User: How does this 70-residue minibinder sit on its target, part of the bacterial long-chain-fatty-acid--CoA ligase FadD13?

Starting design: SNYFDRPQRIFVRLRAEKDVRETLREVRRGVRNDPDFRRDLTRFIKVSRLMFSAADHRRVARRLRAVINQ

Target: MEDFLYTNAKIKDAAAIGIPDDRLGEIVTVVVELKPGETMTEEEVIKFCEPLPRYKRPRKVFFGDVPRNPTGKIEKPKLRKQYSGMEEAFKIK

In silico complex, binder last:
């Protein structure tokens, strides 16, 4: 999924992670870092991924920066921690 | 359909400096007419602090607060 997303001219970086979900337990989520000045919607990213096998398609899309460590590896534990609380933040109140 | 999608779309458009006038008009109407949208957008401003650079977040959040608080 990540390498496929990287072929899109608007996308600077992408990270695929599993995020907790109330209904499904864990869902395939992608964090998309857009190039400066670019816009995309969740629907556009999902449509772009339609050629992929179903199990490789994202169910949820967030837009934000994708952190990498000094060796160039995506900091996925940091992303999972950061994004795992998003749904709960919208539900509480 | 997703409570997160509309605030995220608004944030991304303002971050990109794309359709800013139209987007802020949408926010103004939404805040006036839809208490759930006002709540969701306010919550999104808080949670998005970790999603974008501090500079980008500060710039976009300032514009949104100006519309929400008028």

Model: Every structure and binding effect described here is a computational prediction, not a measurement. The binder's first helix lies against the target strand carrying Phe62 and Phe63, with binder Gln8 hydrogen bonding to the strand's backbone. Its third helix covers target Met86 and Phe90, and the following loop makes backbone hydrogen bonds to target Asp65 and Gln82. Each variant is compared with its parent, the best design so far.

User: Binder Arg43, in the third helix, rests against target Phe90 and Lys93 and hydrogen bonds to their backbone. How would aspartate in place of Arg43 fare?

Model: Likely far worse than the parent, with no reliable placement on the target. Aspartate is short, negative and unable to donate those hydrogen bonds, which probably explains the loss.

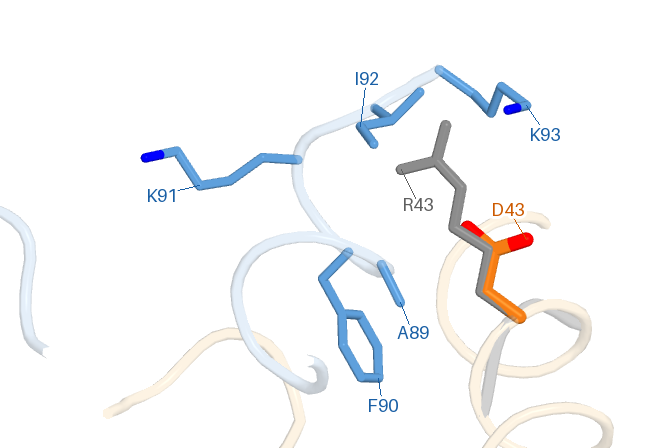
Aspartate (orange) in place of Arg43 (gray), overlaid on the parent's pose, with target residues Ala89 to Lys93 (blue). These views use one predicted model apiece and draw its polar contacts as dashes; a bond that most other predictions lack is treated as absent in the text.

User: Binder Phe4, in the first helix, touches target Phe62, Met86 and Phe90. Is valine in place of Phe4 a neutral change?

Model: Yes, it is predicted to be about neutral, and the parent stays. Valine keeps only the Phe90 contact, so a smaller hydrophobic side chain seems sufficient.

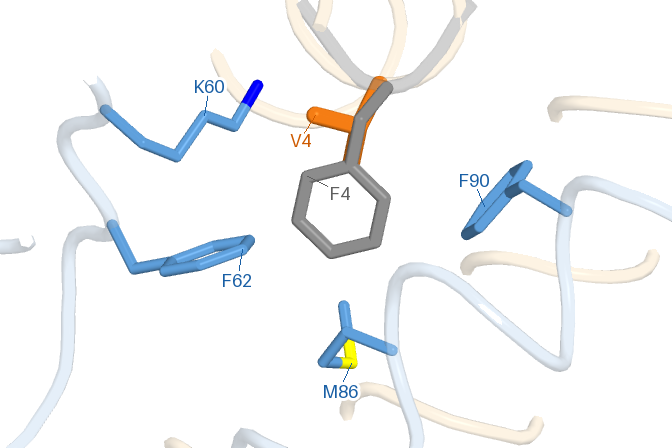
Valine in place of Phe4, with target Phe62, Met86 and Phe90.

User: Further along that helix, Val12 sits against target Thr39 and Phe63. Is a variant with tryptophan in place of Val12 worse at binding?

Model: Yes, it is predicted to be far worse, and its docking becomes uncertain. The bulky indole probably cannot fit where valine does.

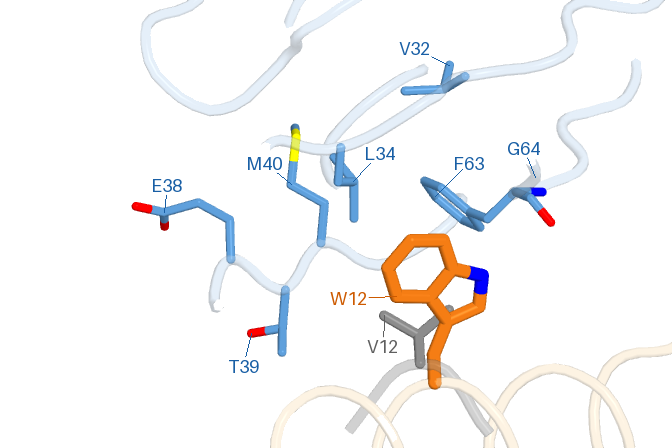
Tryptophan in place of Val12, with target Leu34, Thr39 and Phe63.

User: Does lysine in place of Arg43, the binder's link to target Phe90 and Lys93, leave binding intact?

Model: Yes, predicted binding is essentially untouched, though the change is not carried forward. Lysine still lies against Phe90 and hydrogen bonds to the backbone of target Ala89. Another long, positive side chain can apparently do much the same job.

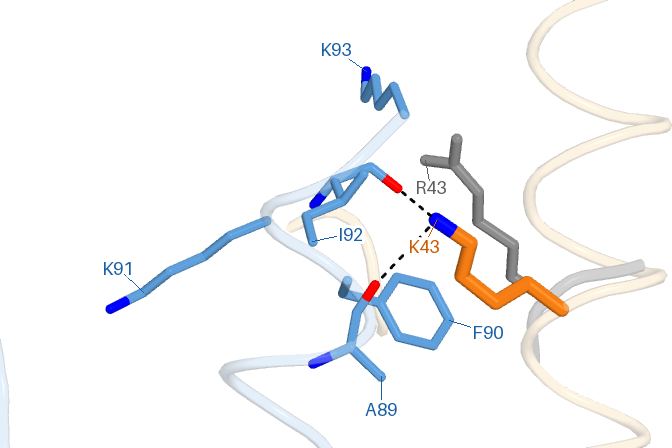
Lysine in place of Arg43, with target Ala89, Phe90 and Lys93.

User: Take tyrosine in place of Asn2, methionine in place of Gln8 and serine in place of Met51. Asn2 grazes target Lys60, and Gln8 bonds to the backbone of target Val61 and Phe63. Loop residue Met51 touches target Tyr83 and Met86 and pairs backbones with Asp65. Does this variant bind less or more avidly?

Model: Far less avidly, by prediction, and no convincing complex emerges. Methionine cannot reproduce glutamine's hydrogen bonds, and serine offers little hydrophobic surface, but the effects cannot be separated.

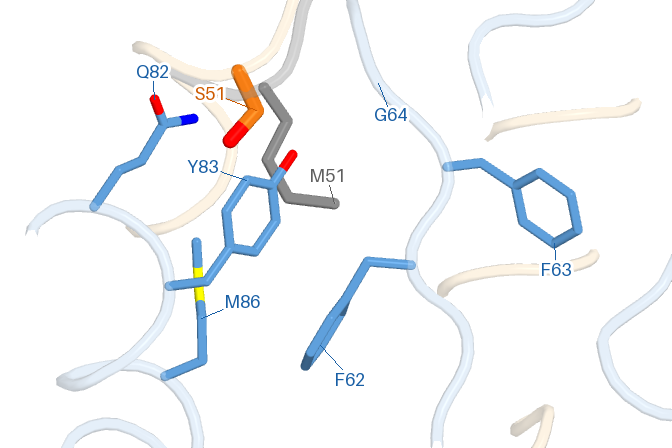
Serine in place of Met51, overlaid on the parent's pose, with target Gln82, Tyr83 and Met86.

User: Binder Arg15, in the first helix, only brushes target Leu34, Lys35 and Asp65. How would tyrosine in place of Arg15 compare?

Model: Likely far worse, with no clear binding position. Such light contacts hardly explain it, though losing a positive charge near Asp65 may matter.

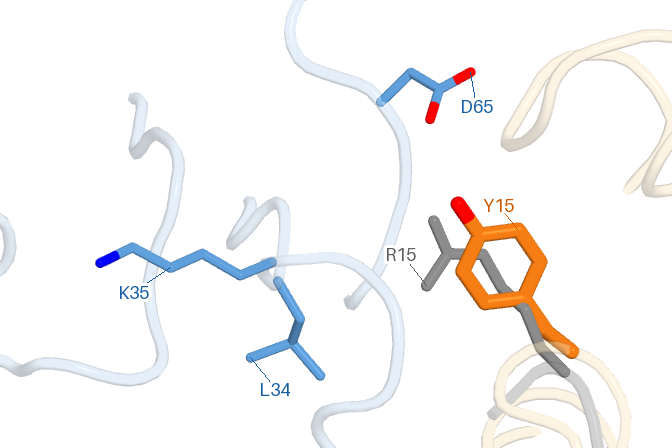
Tyrosine in place of Arg15, with target Leu34, Lys35 and Asp65.

User: Is asparagine in place of Val12, against target Thr39 and Phe63, neutral for binding?

Model: No, it is predicted to be detrimental, leaving the binder's placement in doubt. A polar amide probably suits Phe63 poorly. Together with the tryptophan result, this suggests a site for something compact and nonpolar.

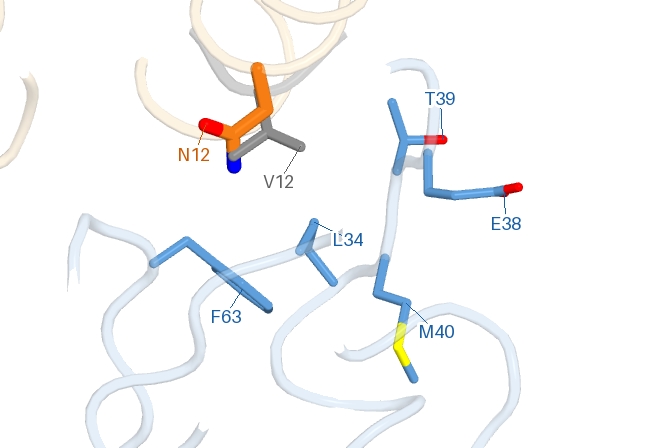
Asparagine in place of Val12, with target Thr39, Met40 and Phe63.

User: Consider aspartate in place of Asn2, asparagine in place of Ala16 and glutamine in place of Arg43. Asn2 skims target Lys60, first-helix Ala16 meets target Gly37, and Arg43 holds target Phe90 and Lys93. Is this variant worse than the parent?

Model: Yes, far worse in the prediction, with no dependable bound structure. Asparagine may crowd Gly37, and glutamine lacks arginine's charge, but no single change can be blamed.

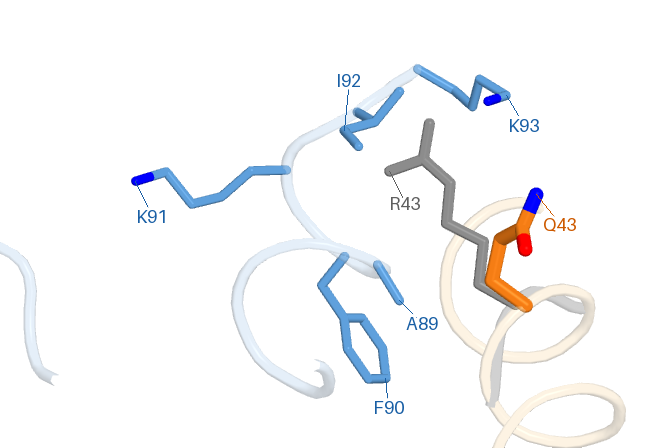
Glutamine in place of Arg43, overlaid on the parent's pose, with target Phe90 and Lys93.

User: Does glycine in place of Ala16, the binder's contact with target Gly37, leave binding intact?

Model: No, it is expected to impair binding, and the docking is unresolved. Glycine removes the methyl group that meets the target and may also loosen the helix.

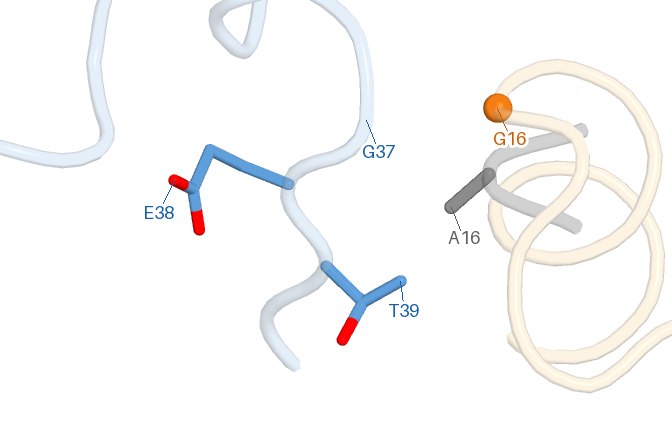
Glycine in place of Ala16, with target Gly37, Glu38 and Thr39.

User: Binder Leu50, in the loop after the third helix, leans on target Gln82 and makes a backbone hydrogen bond to it. With glycine in place of Leu50, is binding less or more avid?

Model: More avid, as modelled, so this variant becomes the parent. Gly50 hardly reaches Gln82, but the backbone of binder Arg49 now bonds to it. Binder Asn2 also gains contact with target Glu42, and binder Phe4 with target Glu87. A more flexible loop may let the whole binder settle differently.

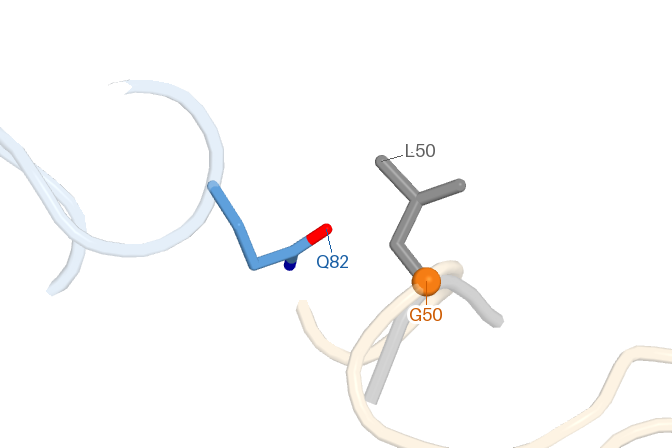
Glycine in place of Leu50, with target Gln82.

User: Binder Arg9, in the first helix, lies against target Thr41. How would aspartate in place of Arg9 fare against this parent?

Model: Likely far worse, with no trustworthy fit. Besides shortening the side chain, it puts a negative charge near target Glu42, which may repel it.

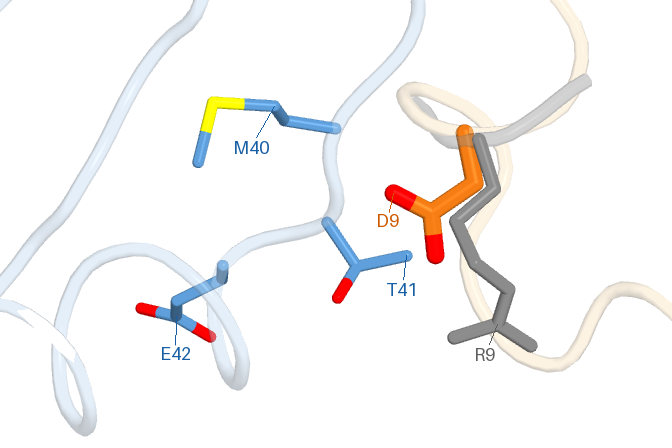
Aspartate in place of Arg9, overlaid on the parent's pose, with target Thr41 and Glu42.

User: Binder loop residue Phe52 covers target Phe63 and Gly64. Is tyrosine in place of Phe52 neutral?

Model: Yes, about neutral by prediction, so the parent stays. Tyrosine keeps both contacts and adds a hydrogen bond to the Phe63 backbone, perhaps only repaying the cost of taking its hydroxyl out of water.

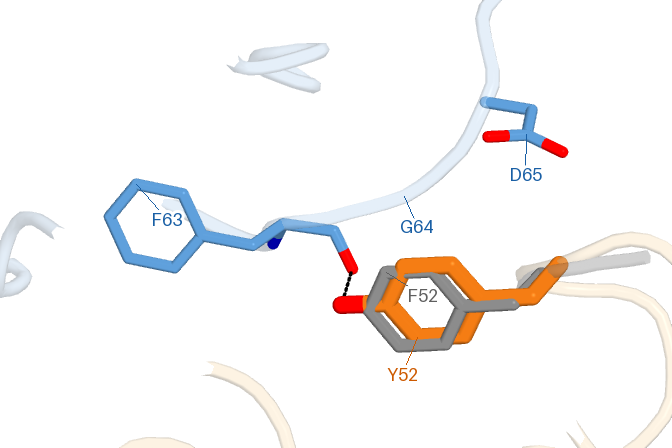
Tyrosine in place of Phe52, with target Phe63, Gly64 and Asp65.

User: In the third helix, take lysine in place of Arg43, glutamate in place of Lys46 and alanine in place of Ser48. Arg43 engages target Phe90 and Lys93, Lys46 has no lasting contact, and Ser48 grazes target Met86. Is this variant worse?

Model: Yes, it is computed to be far worse, without a well-defined complex. Lysine at 43 is tolerated alone in the starting design, so suspicion falls on the other changes or the combination. Their sparse contacts do not settle it.

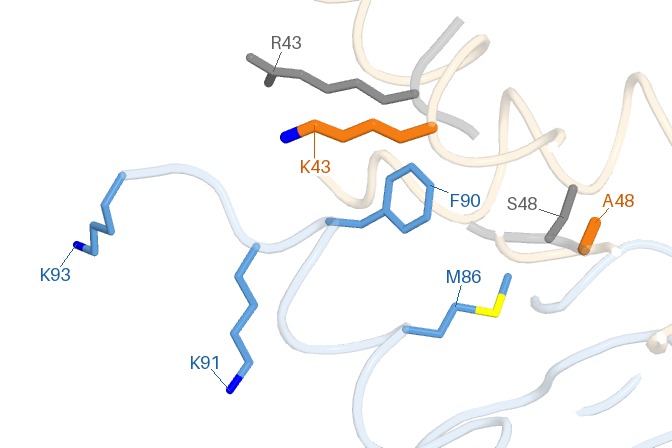
Lysine in place of Arg43 and alanine in place of Ser48, with target Met86, Phe90 and Lys93.

User: Take phenylalanine in place of Pro7, leucine in place of Gly30 and tyrosine in place of Phe52. Pro7 and Gly30, in the first and second helices, make no consistent target contact, while Phe52 meets target Phe63 and Gly64. Does binding stay intact?

Model: Yes, and predicted binding improves, so all three pass into the new parent. Phe7 reaches target Phe90, Leu30 stays off the interface, and Tyr52 bonds to the Phe63 backbone while touching Gly64. Binder Phe4 gains contact with target Lys60, and binder Asp5 forms a salt bridge with that lysine but nears the like-charged target Glu87. Binder Asn2 loses target Glu42, and binder Tyr3 loses target Phe90 and Lys91.

Since tyrosine alone is neutral, the gain may come from Phe7's packing or from steadier helices without proline and glycine. Neither effect is isolated.

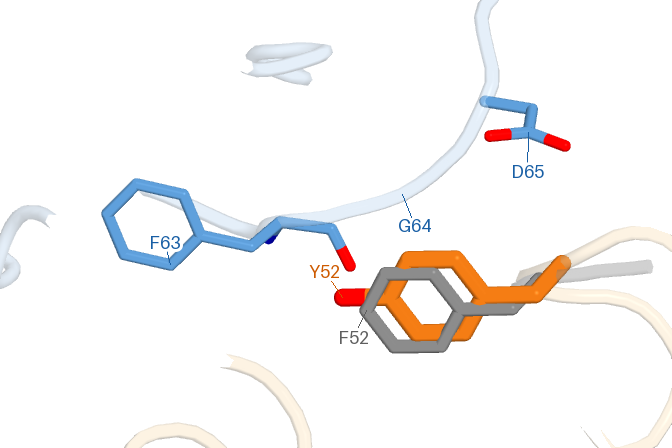
Tyrosine in place of Phe52, beside target Phe63, Gly64 and Asp65.

User: Binder Ser48, in the third helix, lightly touches target Gln82 and Met86. Does threonine in place of Ser48 make binding less or more avid?

Model: Less avid, according to the prediction. Threonine holds no stable target contact, so the interface explains little. Its branched side chain may sit awkwardly at the helix end.

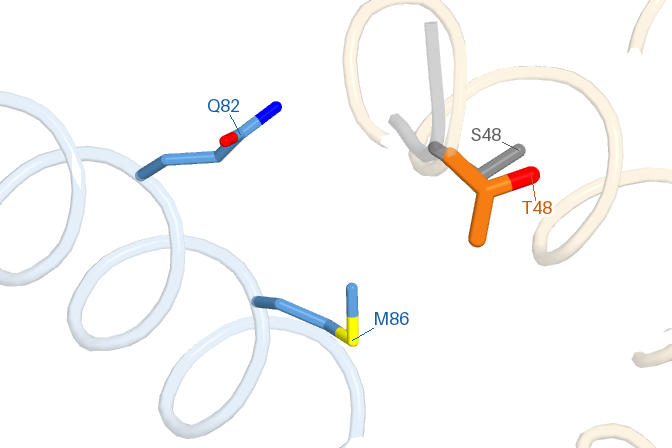
Threonine in place of Ser48, with target Gln82 and Met86.

User: Consider phenylalanine in place of Gln8, asparagine in place of Ala16 and methionine in place of Phe44. Gln8 bonds to target Val61 and Phe63, Ala16 meets target Gly37, and third-helix Phe44 touches target Met86 and Phe90. How would this variant fare?

Model: Likely far worse, with no credible docking. Phenylalanine cannot make glutamine's bonds to the strand, and asparagine may be too large beside Gly37, though any of the three could contribute.

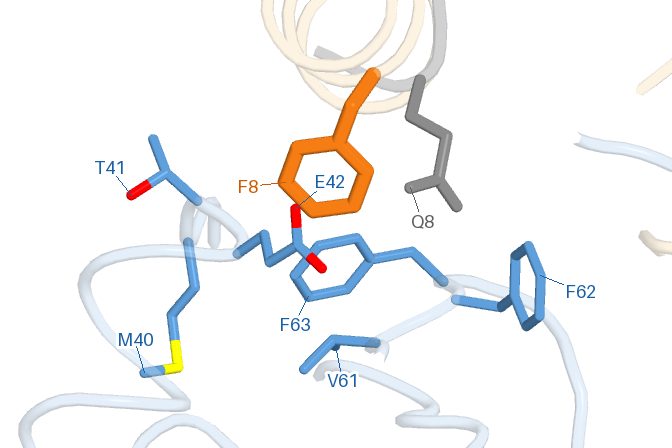
Phenylalanine in place of Gln8, overlaid on the parent's pose, with target Val61, Phe62 and Phe63.

User: Take tyrosine in place of Arg15, glutamate in place of Lys18 and phenylalanine in place of Gly50. In this parent, Arg15 forms a salt bridge with target Asp65, loop residue Lys18 bonds to target Gly37 and touches Thr39, and Gly50's backbone bonds to target Gln82. Is the combination neutral?

Model: No, it is predicted to be strongly detrimental, and the bound arrangement is uncertain. Tyrosine cannot keep the salt bridge and is already unfavorable alone in the starting design. The charge reversal and a stiffer loop may add to that.

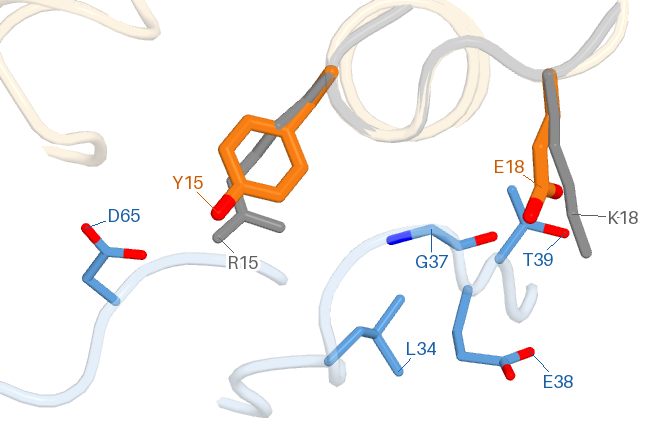
Glutamate in place of Lys18 and tyrosine in place of Arg15, overlaid on the parent's pose, with target Gly37, Thr39 and Asp65.

User: Binder Asp40, in the third helix, rests on target Phe90. Does leucine in place of Asp40 leave binding intact?

Model: Yes, and it is expected to improve it, making this the parent. Leucine touches both Phe90 and target Ile92, and binder Asp36 also reaches Ile92. Binder Phe4 loses target Lys60, and binder Met51 loses target Met86. A nonpolar side chain probably suits this hydrophobic patch better than a carboxylate.

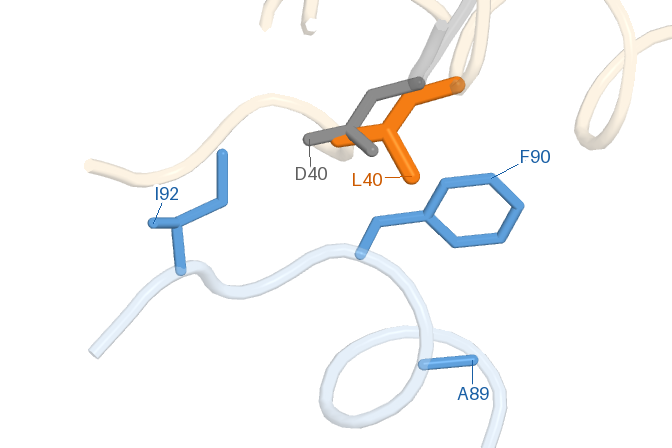
Leucine in place of Asp40, with target Ala89, Phe90 and Ile92.

User: Which design is best overall?

Model: The one carrying Phe7, Leu30, Leu40, Gly50 and Tyr52. It is predicted to bind far better than the start, with a confidently modelled interface.

Final design: SNYFDRFQRIFVRLRAEKDVRETLREVRRLVRNDPDFRRLLTRFIKVSRGMYSAADHRRVARRLRAVINQ

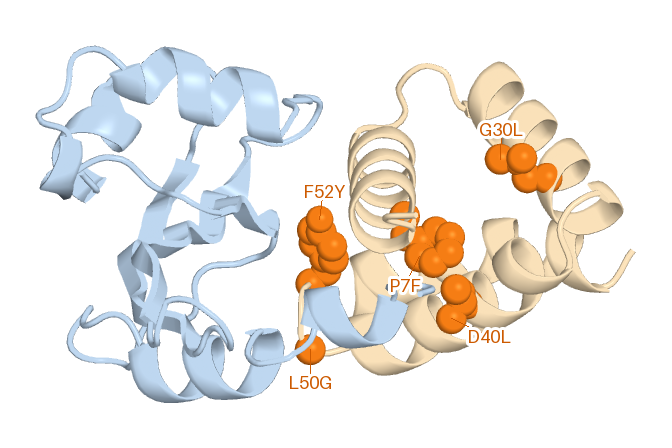
The whole final complex, with the target pale blue, the binder pale orange and side chains that differ from the start as orange spheres.

User: What does this target want from a binder?

Model: The predictions favor hydrophobic cover over target Met86, Phe90 and Ile92, supplied by binder Phe4, Phe7, Leu40, Phe44 and Val47, although valine suffices at 4. Beside that patch, position 43 suits a long, positive side chain.

Along the target's strand and neighboring loop, they favor compact, nonpolar residues at binder positions 12 and 16. Binder Gln8 supplies hydrogen bonds to the strand's backbone, though it is never changed alone. Binder Arg15 pairs with target Asp65, which also bonds to the backbone of binder Met51 and Ser53. In that binder loop, glycine is preferred to leucine at 50, and either phenylalanine or tyrosine serves at 52.

The predictions argue against aspartate at 9 or 43, bulk or polarity at 12, tyrosine at 15, glycine at 16 and threonine at 48.